# Mutations in a nanobody directed at an SH2 domain-containing protein

A helical tryptophan marks the site addressed here on an SH2 domain-containing protein from Neobatrachia. Glutamates and arginines lie nearby, beside a loop with consecutive glycines. The binder is a 125-residue nanobody, numbered sequentially, as is the target.

Target: MGLESKPWYGGEMERREAEWALRRINKDGCFLVRHSSAQNQSHSYTLAVLYHDHIYNIPIRTAGTLGFSLGKEGKRHEEVFPSIVHLIEHYQIEQLYLVNRQTSERESTALLYPALL

Starting nanobody: QVQLVESGGGSVQAGGSLRLSCAASGNTSSLIFMGWFRQGPGKEREGVASIRLTIGFPYYTDSVKGRFTISQDNAKNTIYLQMNSLKPEDTAMYFCAGKVSIRRRFLTVDEYNYWGRGTQVTVSS

A model of the two together, with the target as the first chain:
């Protein structure tokens, strides 16, 4: 599977480890994808992005047999991708919209720097 | 195939310190984690500390937090375990182990693929 060969894929990785990896690079748009070992089987992957000194942890959901999407289950007009690799490649070119819950600011970034090089 | 060789074991009084080393050789690029495990008299082997080699993030079992430090020297394919404030209950054979999988458990014996022969640590009261 092409996912396991990607420099931004960390495999099974706890949130604290992922955040440490991102902050070692400490560049806006630094990102990784991790497989959560959590008990919830419906969203087993997380996209983590560092932007303006804040780390966003965005669930990657399965959409049945249709593929993968970002965000919480039931989100309207969500874009679905055939693989996590396609999803990441899309956002390496296009802006990913981020909402900082503490400030309510809306920001965006492309996925610019893999965290695990 | 990976070979792991431990060193630095010995006898020390309670409150003392020891530093263990583990050198890896062979196909070391396949390793994702390295770690330290121990087996005390009449006990099962248990995880002590491990480290994800590419980023240097450490994990510790609760009983050694604040006393033991795992570290790495990537240029030498070597990890270390600095053991401070040693207690008699730390007496065990200490094993170096290597893990090639990015799967879940970081301190679980069954997840590790390669093992050293071990080095004895004895802490007297």

All structures and binding changes are computed, reflecting how a prediction rates each interface, and none is measured. Every mutation is in the nanobody, and each candidate is compared with its parent, the best design up to that point.

## Arg52 to Asp

Arg52 to Asp is flagged for a large predicted affinity loss. In CDR2, Arg52 forms a salt bridge with target Glu17, hydrogen-bonds to the Gly10 backbone and rests against Met13. Aspartate yields no reliable complex, plausibly because it brings negative charge toward Glu17.

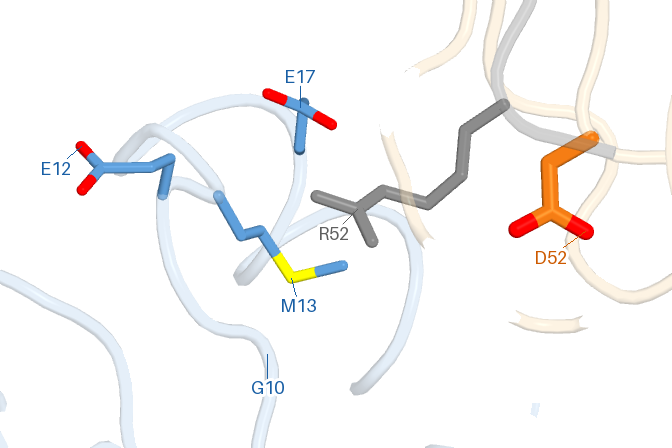
Arg52 to Asp, with the old side chain gray, the new one orange, and target Gly10, Met13 and Glu17 blue. In every panel, a dashed line is a polar contact in that particular model; some don't hold up in repeat predictions, and the text doesn't count them.

## Arg52 to Lys

Carrying Lys52, the binder is predicted to bind far worse than the parent. The charge survives, yet the binder cannot be placed with confidence. Bridging target Glu17 and Gly10 probably takes arginine's longer reach and branched tip.

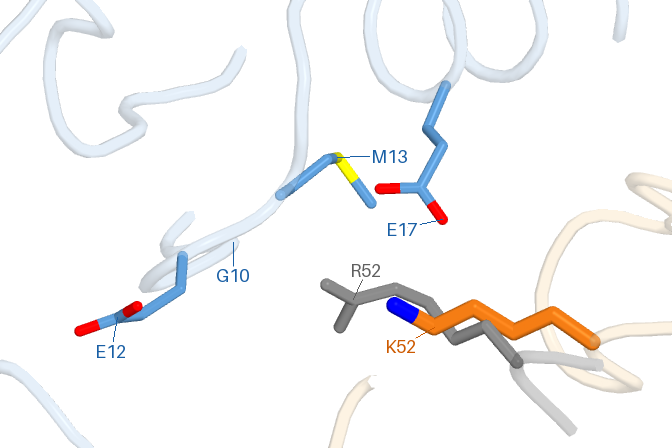
Arg52 to Lys, near target Gly10, Met13 and Glu17.

## Tyr59 to Pro

Tyr59 to Pro sharply reduces modelled binding. This CDR2 tyrosine hydrogen-bonds to target Glu17. Proline, which gives no dependable pose, removes that bond and may also distort the backbone.

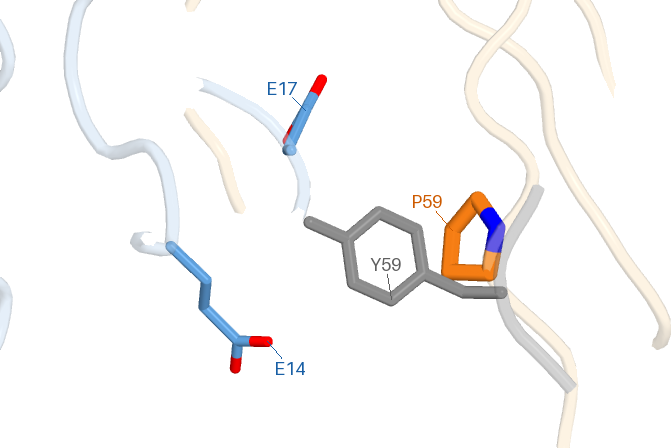
Tyr59 to Pro, near target Glu14 and Glu17.

## Ile102 to Lys

On its own, Ile102 to Lys appears to favor predicted binding strongly. In CDR3, isoleucine merely lies against target Tyr9 and Gly11. Lysine contacts Gly10 and Gly11 and hydrogen-bonds to the backbone of Glu4, Lys6 and Tyr9, whose carbonyls likely suit its charged amine. This candidate becomes the parent.

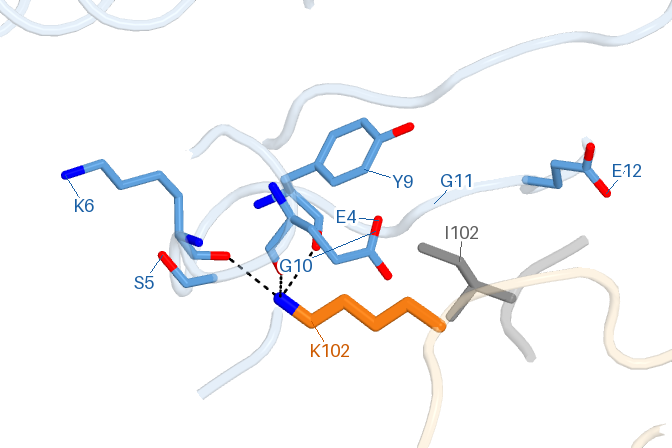
Ile102 to Lys, near target Glu4, Lys6, Tyr9, Gly10 and Gly11.

## Ile55 to Phe

With Phe55, the binder is expected to bind far less avidly than the parent. Ile55, in CDR2, nestles among target Glu17, Trp20, Ala21, Arg24 and Leu116, with a backbone hydrogen bond to Trp20. Phenylalanine gives no trustworthy complex, perhaps because its ring is too bulky.

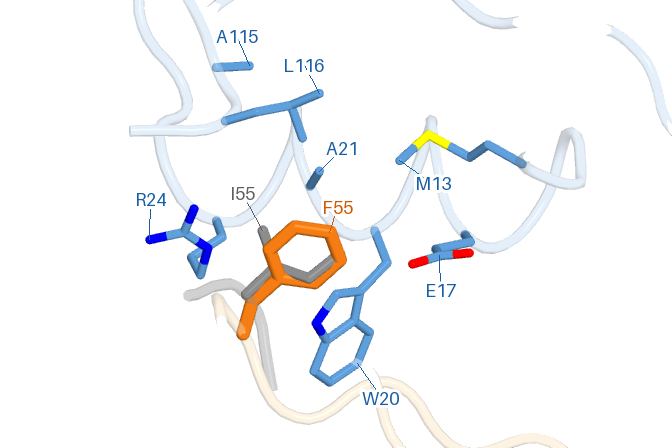
Ile55 to Phe, near target Trp20, Ala21, Arg24 and Leu116.

## Lys102 to Asn

A large loss of affinity is predicted for Lys102 to Asn. Asparagine touches only target Gly10, the hydrogen bonds to the loop backbone vanish, and binder Arg52 no longer leans on Gly10. A short, neutral amide seems unable to replace the amine.

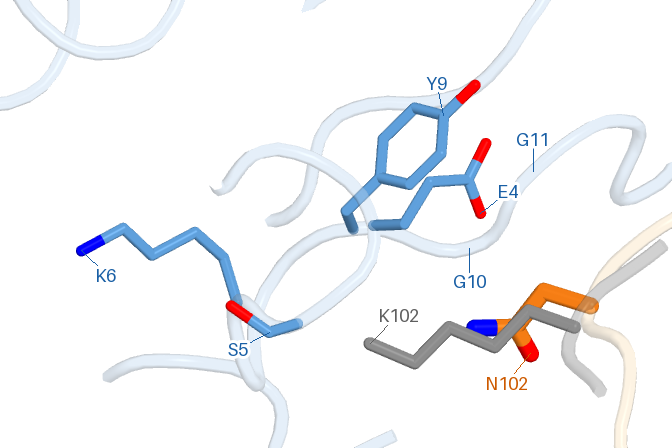
Lys102 to Asn, near target Glu4, Lys6, Tyr9 and Gly10.

## Arg105 to Asn

Carrying Asn105, the binder is predicted to bind much like the parent, which is retained. Neither side chain at this CDR3 position engages the target consistently, although binder Arg52 shifts its packing from target Gly10 to Glu17.

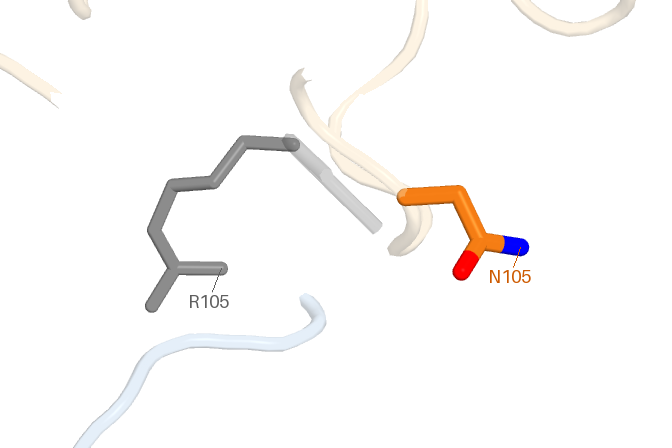
Arg105 to Asn, with the old binder laid onto the new pose and no target residue close enough to draw.

## Phe106 to Tyr

Phe106 to Tyr improves modelled binding and is carried forward. This CDR3 phenylalanine has no lasting target contact, whereas tyrosine grazes target Glu12, Glu14 and Glu17. A hydroxyl may suit these acidic surroundings, but such light contacts do not fully explain the gain.

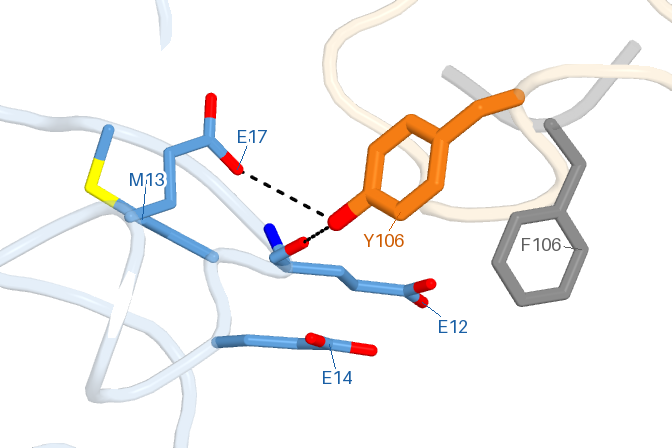
Phe106 to Tyr, near target Glu12, Glu14 and Glu17.

## Thr54 to Ser and Lys102 to Leu

Together, Thr54 to Ser and Lys102 to Leu appear to disfavor predicted binding. Ser54 in CDR2, like threonine, only brushes target Arg24, Leu116 and Leu117. Leu102 lies against target Glu4, Tyr9 and Gly11 and keeps a main-chain bond with Glu12, but loses the hydrogen bonds to Glu4 and Tyr9. That loss is the likelier cause, though neither mutation is isolated.

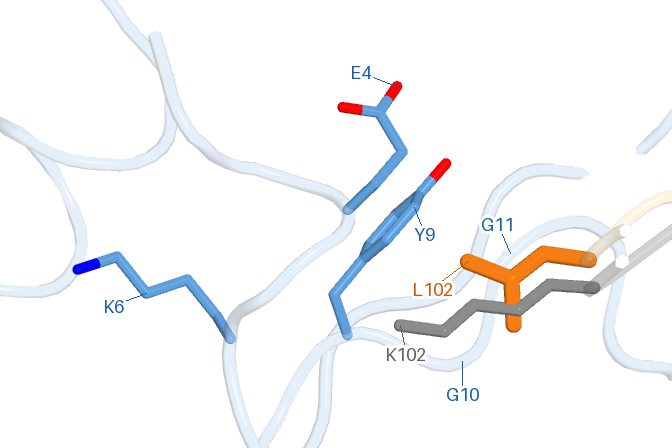
Lys102 to Leu, near target Glu4, Tyr9 and Gly11.

## Thr28 to Ile

With Ile28, the binder is expected to bind about as avidly as the parent, which stays. Neither residue at this CDR1 position holds a target contact. Binder Arg104 loses its salt bridge with target Glu14, at no evident cost.

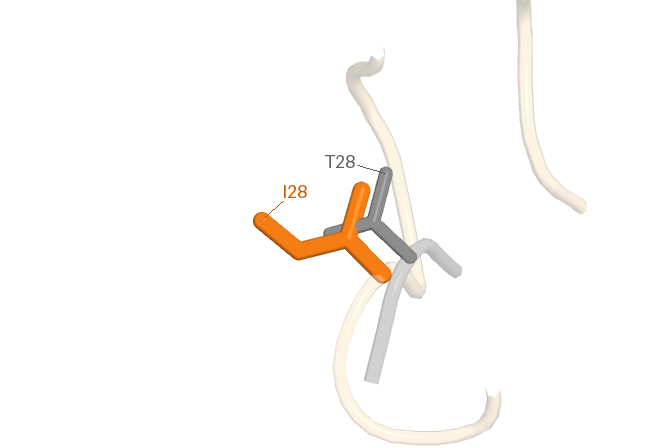
Thr28 to Ile, with no target residue close enough to draw.

## Ile55 to Lys

Ile55 to Lys is flagged for a large predicted affinity loss. No convincing pose emerges once lysine replaces the isoleucine beside target Ala21, Arg24 and Leu116. Given the phenylalanine result, this spot seems to need a side chain both compact and nonpolar.

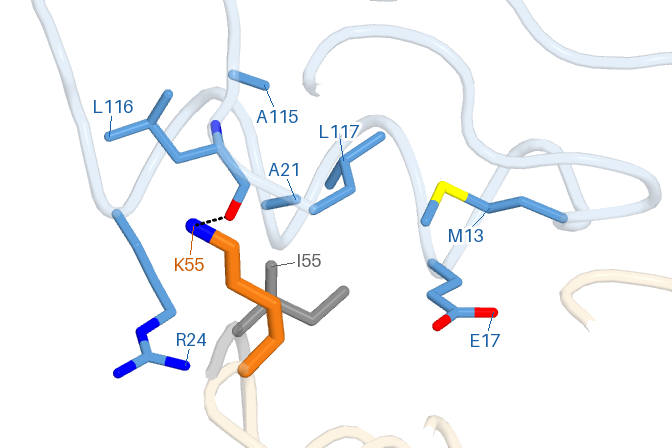
Ile55 to Lys, near target Ala21, Arg24 and Leu116.

## Phe33 to Asn

Carrying Asn33, the binder has about the same predicted affinity as the parent, which is kept. Phe33, in CDR1, only skims target Glu17, and asparagine makes no stable contact, so the ring alone seems to add little. Binder Arg52 also loses its packing against target Gly10 and Met13.

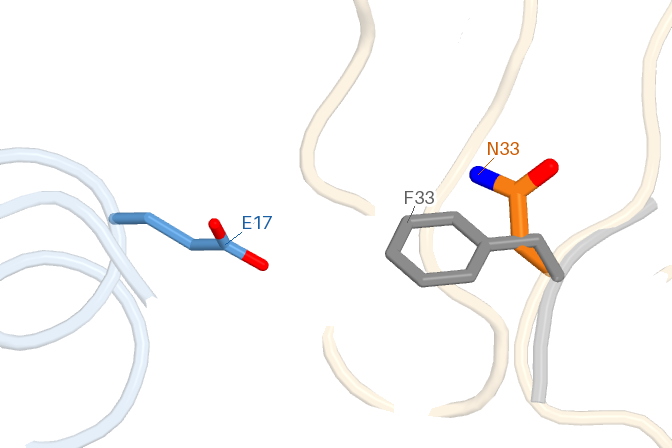
Phe33 to Asn, near target Glu17.

## Lys102 to Asn in the Tyr106 background

In this parent, Lys102 to Asn again reduces modelled binding sharply. Asparagine stays against target Gly10 and Gly11 but forfeits the hydrogen bonds to Glu4, Tyr9 and Glu12. New contacts, including binder Arg104 bonding to the target Glu12 backbone, evidently do not compensate.

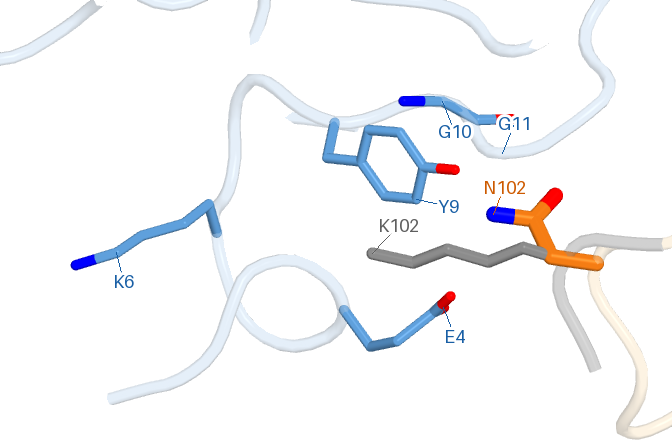
Lys102 to Asn, near target Glu4, Tyr9, Gly10 and Gly11.

## Phe57 to Glu

On its own, Phe57 to Glu appears strongly unfavorable to predicted binding. The CDR2 ring lies across target Arg16, Glu17 and Trp20. Glutamate leaves the pose unresolved, probably because it removes that nonpolar surface and places an acid beside Glu17.

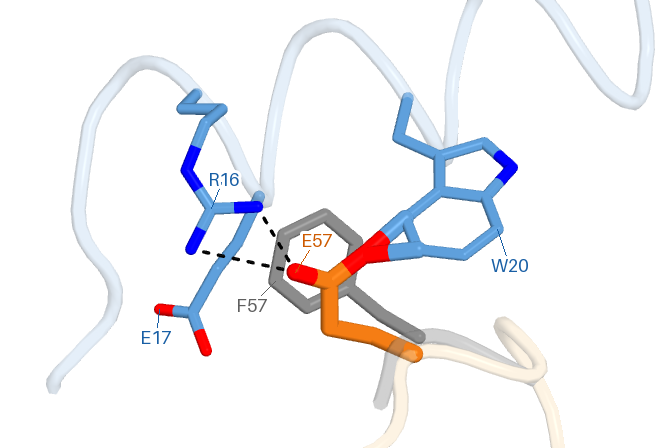
Phe57 to Glu, near target Arg16, Glu17 and Trp20.

## Phe33 to Tyr

With Tyr33, the binder is expected to bind more avidly than the parent. A glancing contact with target Glu17 becomes a hydrogen bond, presumably through a hydroxyl held farther out than asparagine can reach. Binder Arg52 trades packing against target Met13 for Glu17, and binder Tyr106 settles against target Glu14. The mutation is kept.

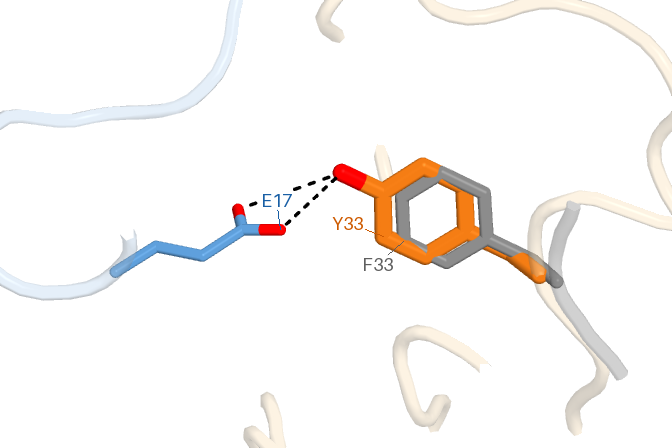
Phe33 to Tyr, near target Glu17.

## Gly56 to Ala and Arg105 to Gly

Gly56 to Ala with Arg105 to Gly is flagged for a predicted affinity gain, and both are carried forward. Position 56, in CDR2, only grazes target Trp20 before and after, and position 105 still has no regular contact. Binder Ile55 exchanges packing against target Leu116 for Trp20. These contacts do not clearly explain the gain, and neither mutation can be credited alone.

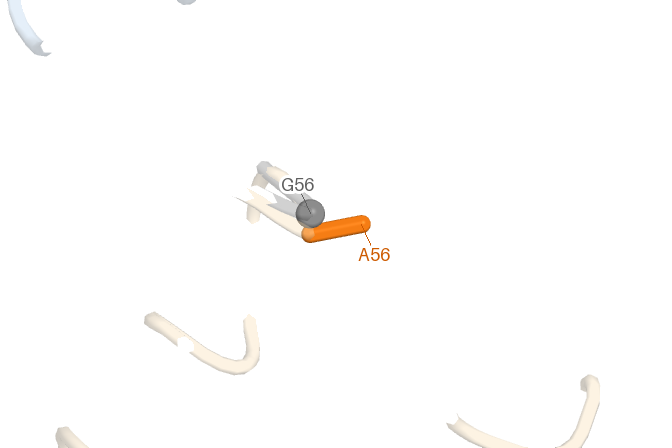
Gly56 to Ala, with no target residue close enough to draw.

## Tyr33 to Phe

Carrying Phe33 again, the binder is predicted to bind worse than the parent. The hydrogen bond and close packing with target Glu17 disappear, as does the contact of binder Tyr106 with target Glu14. This reversal supports a role for the hydroxyl.

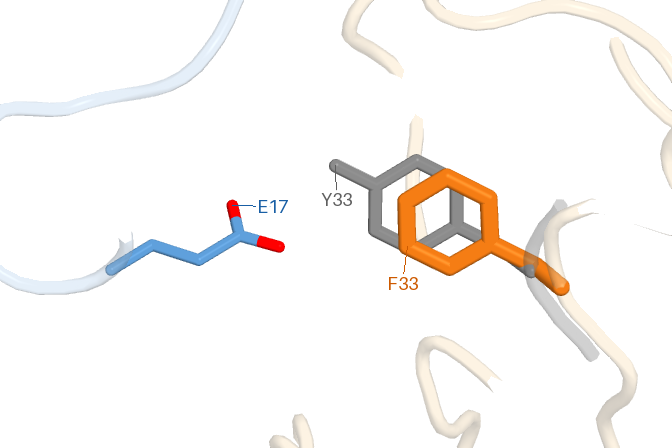
Tyr33 to Phe, near target Glu17.

## Phe57 to Leu

Phe57 to Leu reduces modelled binding. Leucine still meets target Glu17 and Trp20 but not Arg16, and binder Tyr33 and Arg52 lose contacts with Glu17, although binder Lys102 regains its bond to the target Lys6 backbone. Nonpolar character seems to preserve the pose, while a broad ring fits better.

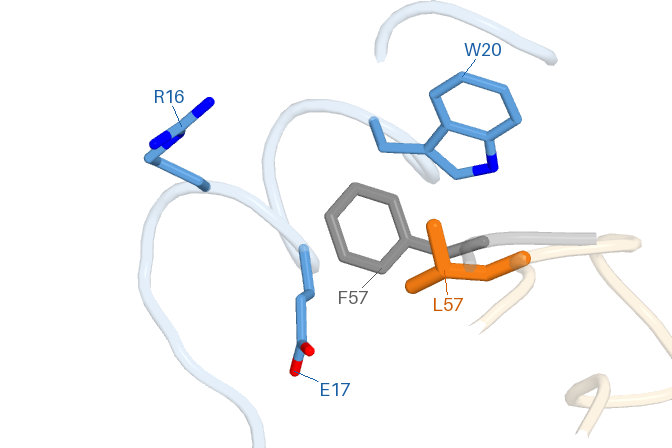
Phe57 to Leu, near target Arg16, Glu17 and Trp20.

## The final design

The best design overall carries Phe33 to Tyr, Gly56 to Ala, Ile102 to Lys, Arg105 to Gly and Phe106 to Tyr. Its interface is modelled with confidence, and its predicted binding is far better than that of the starting nanobody.

Final nanobody: QVQLVESGGGSVQAGGSLRLSCAASGNTSSLIYMGWFRQGPGKEREGVASIRLTIAFPYYTDSVKGRFTISQDNAKNTIYLQMNSLKPEDTAMYFCAGKVSKRRGYLTVDEYNYWGRGTQVTVSS

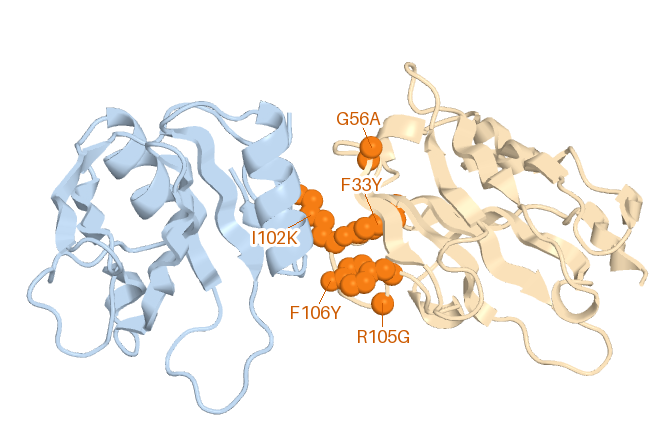
The final complex, with the target pale blue, the binder pale orange and side chains that differ from the start as orange spheres.

## What the predictions favor at this site

The predictions favor surrounding target Glu17 with hydrogen-bond donors: arginine at binder position 52 and tyrosines at 33 and 59. The adjoining helical surface around target Trp20 prefers a compact nonpolar isoleucine at binder position 55 and an aromatic ring at 57.

Along the target's loop, the predictions favor lysine at binder position 102, bonding to the backbone of target Glu4 and Tyr9. Tyrosine is preferred at 106, where it ultimately bonds to the target Glu12 backbone and lies against Glu14. Binder Arg104 engages the same glutamates, though it is never mutated.

The changes to avoid are acids at binder positions 52 and 57, lysine at 52, proline at 59, bulk or charge at 55, and shorter, uncharged side chains at 102. Positions 28 and 105 make no persistent contact and appear tolerant of the mutations tried.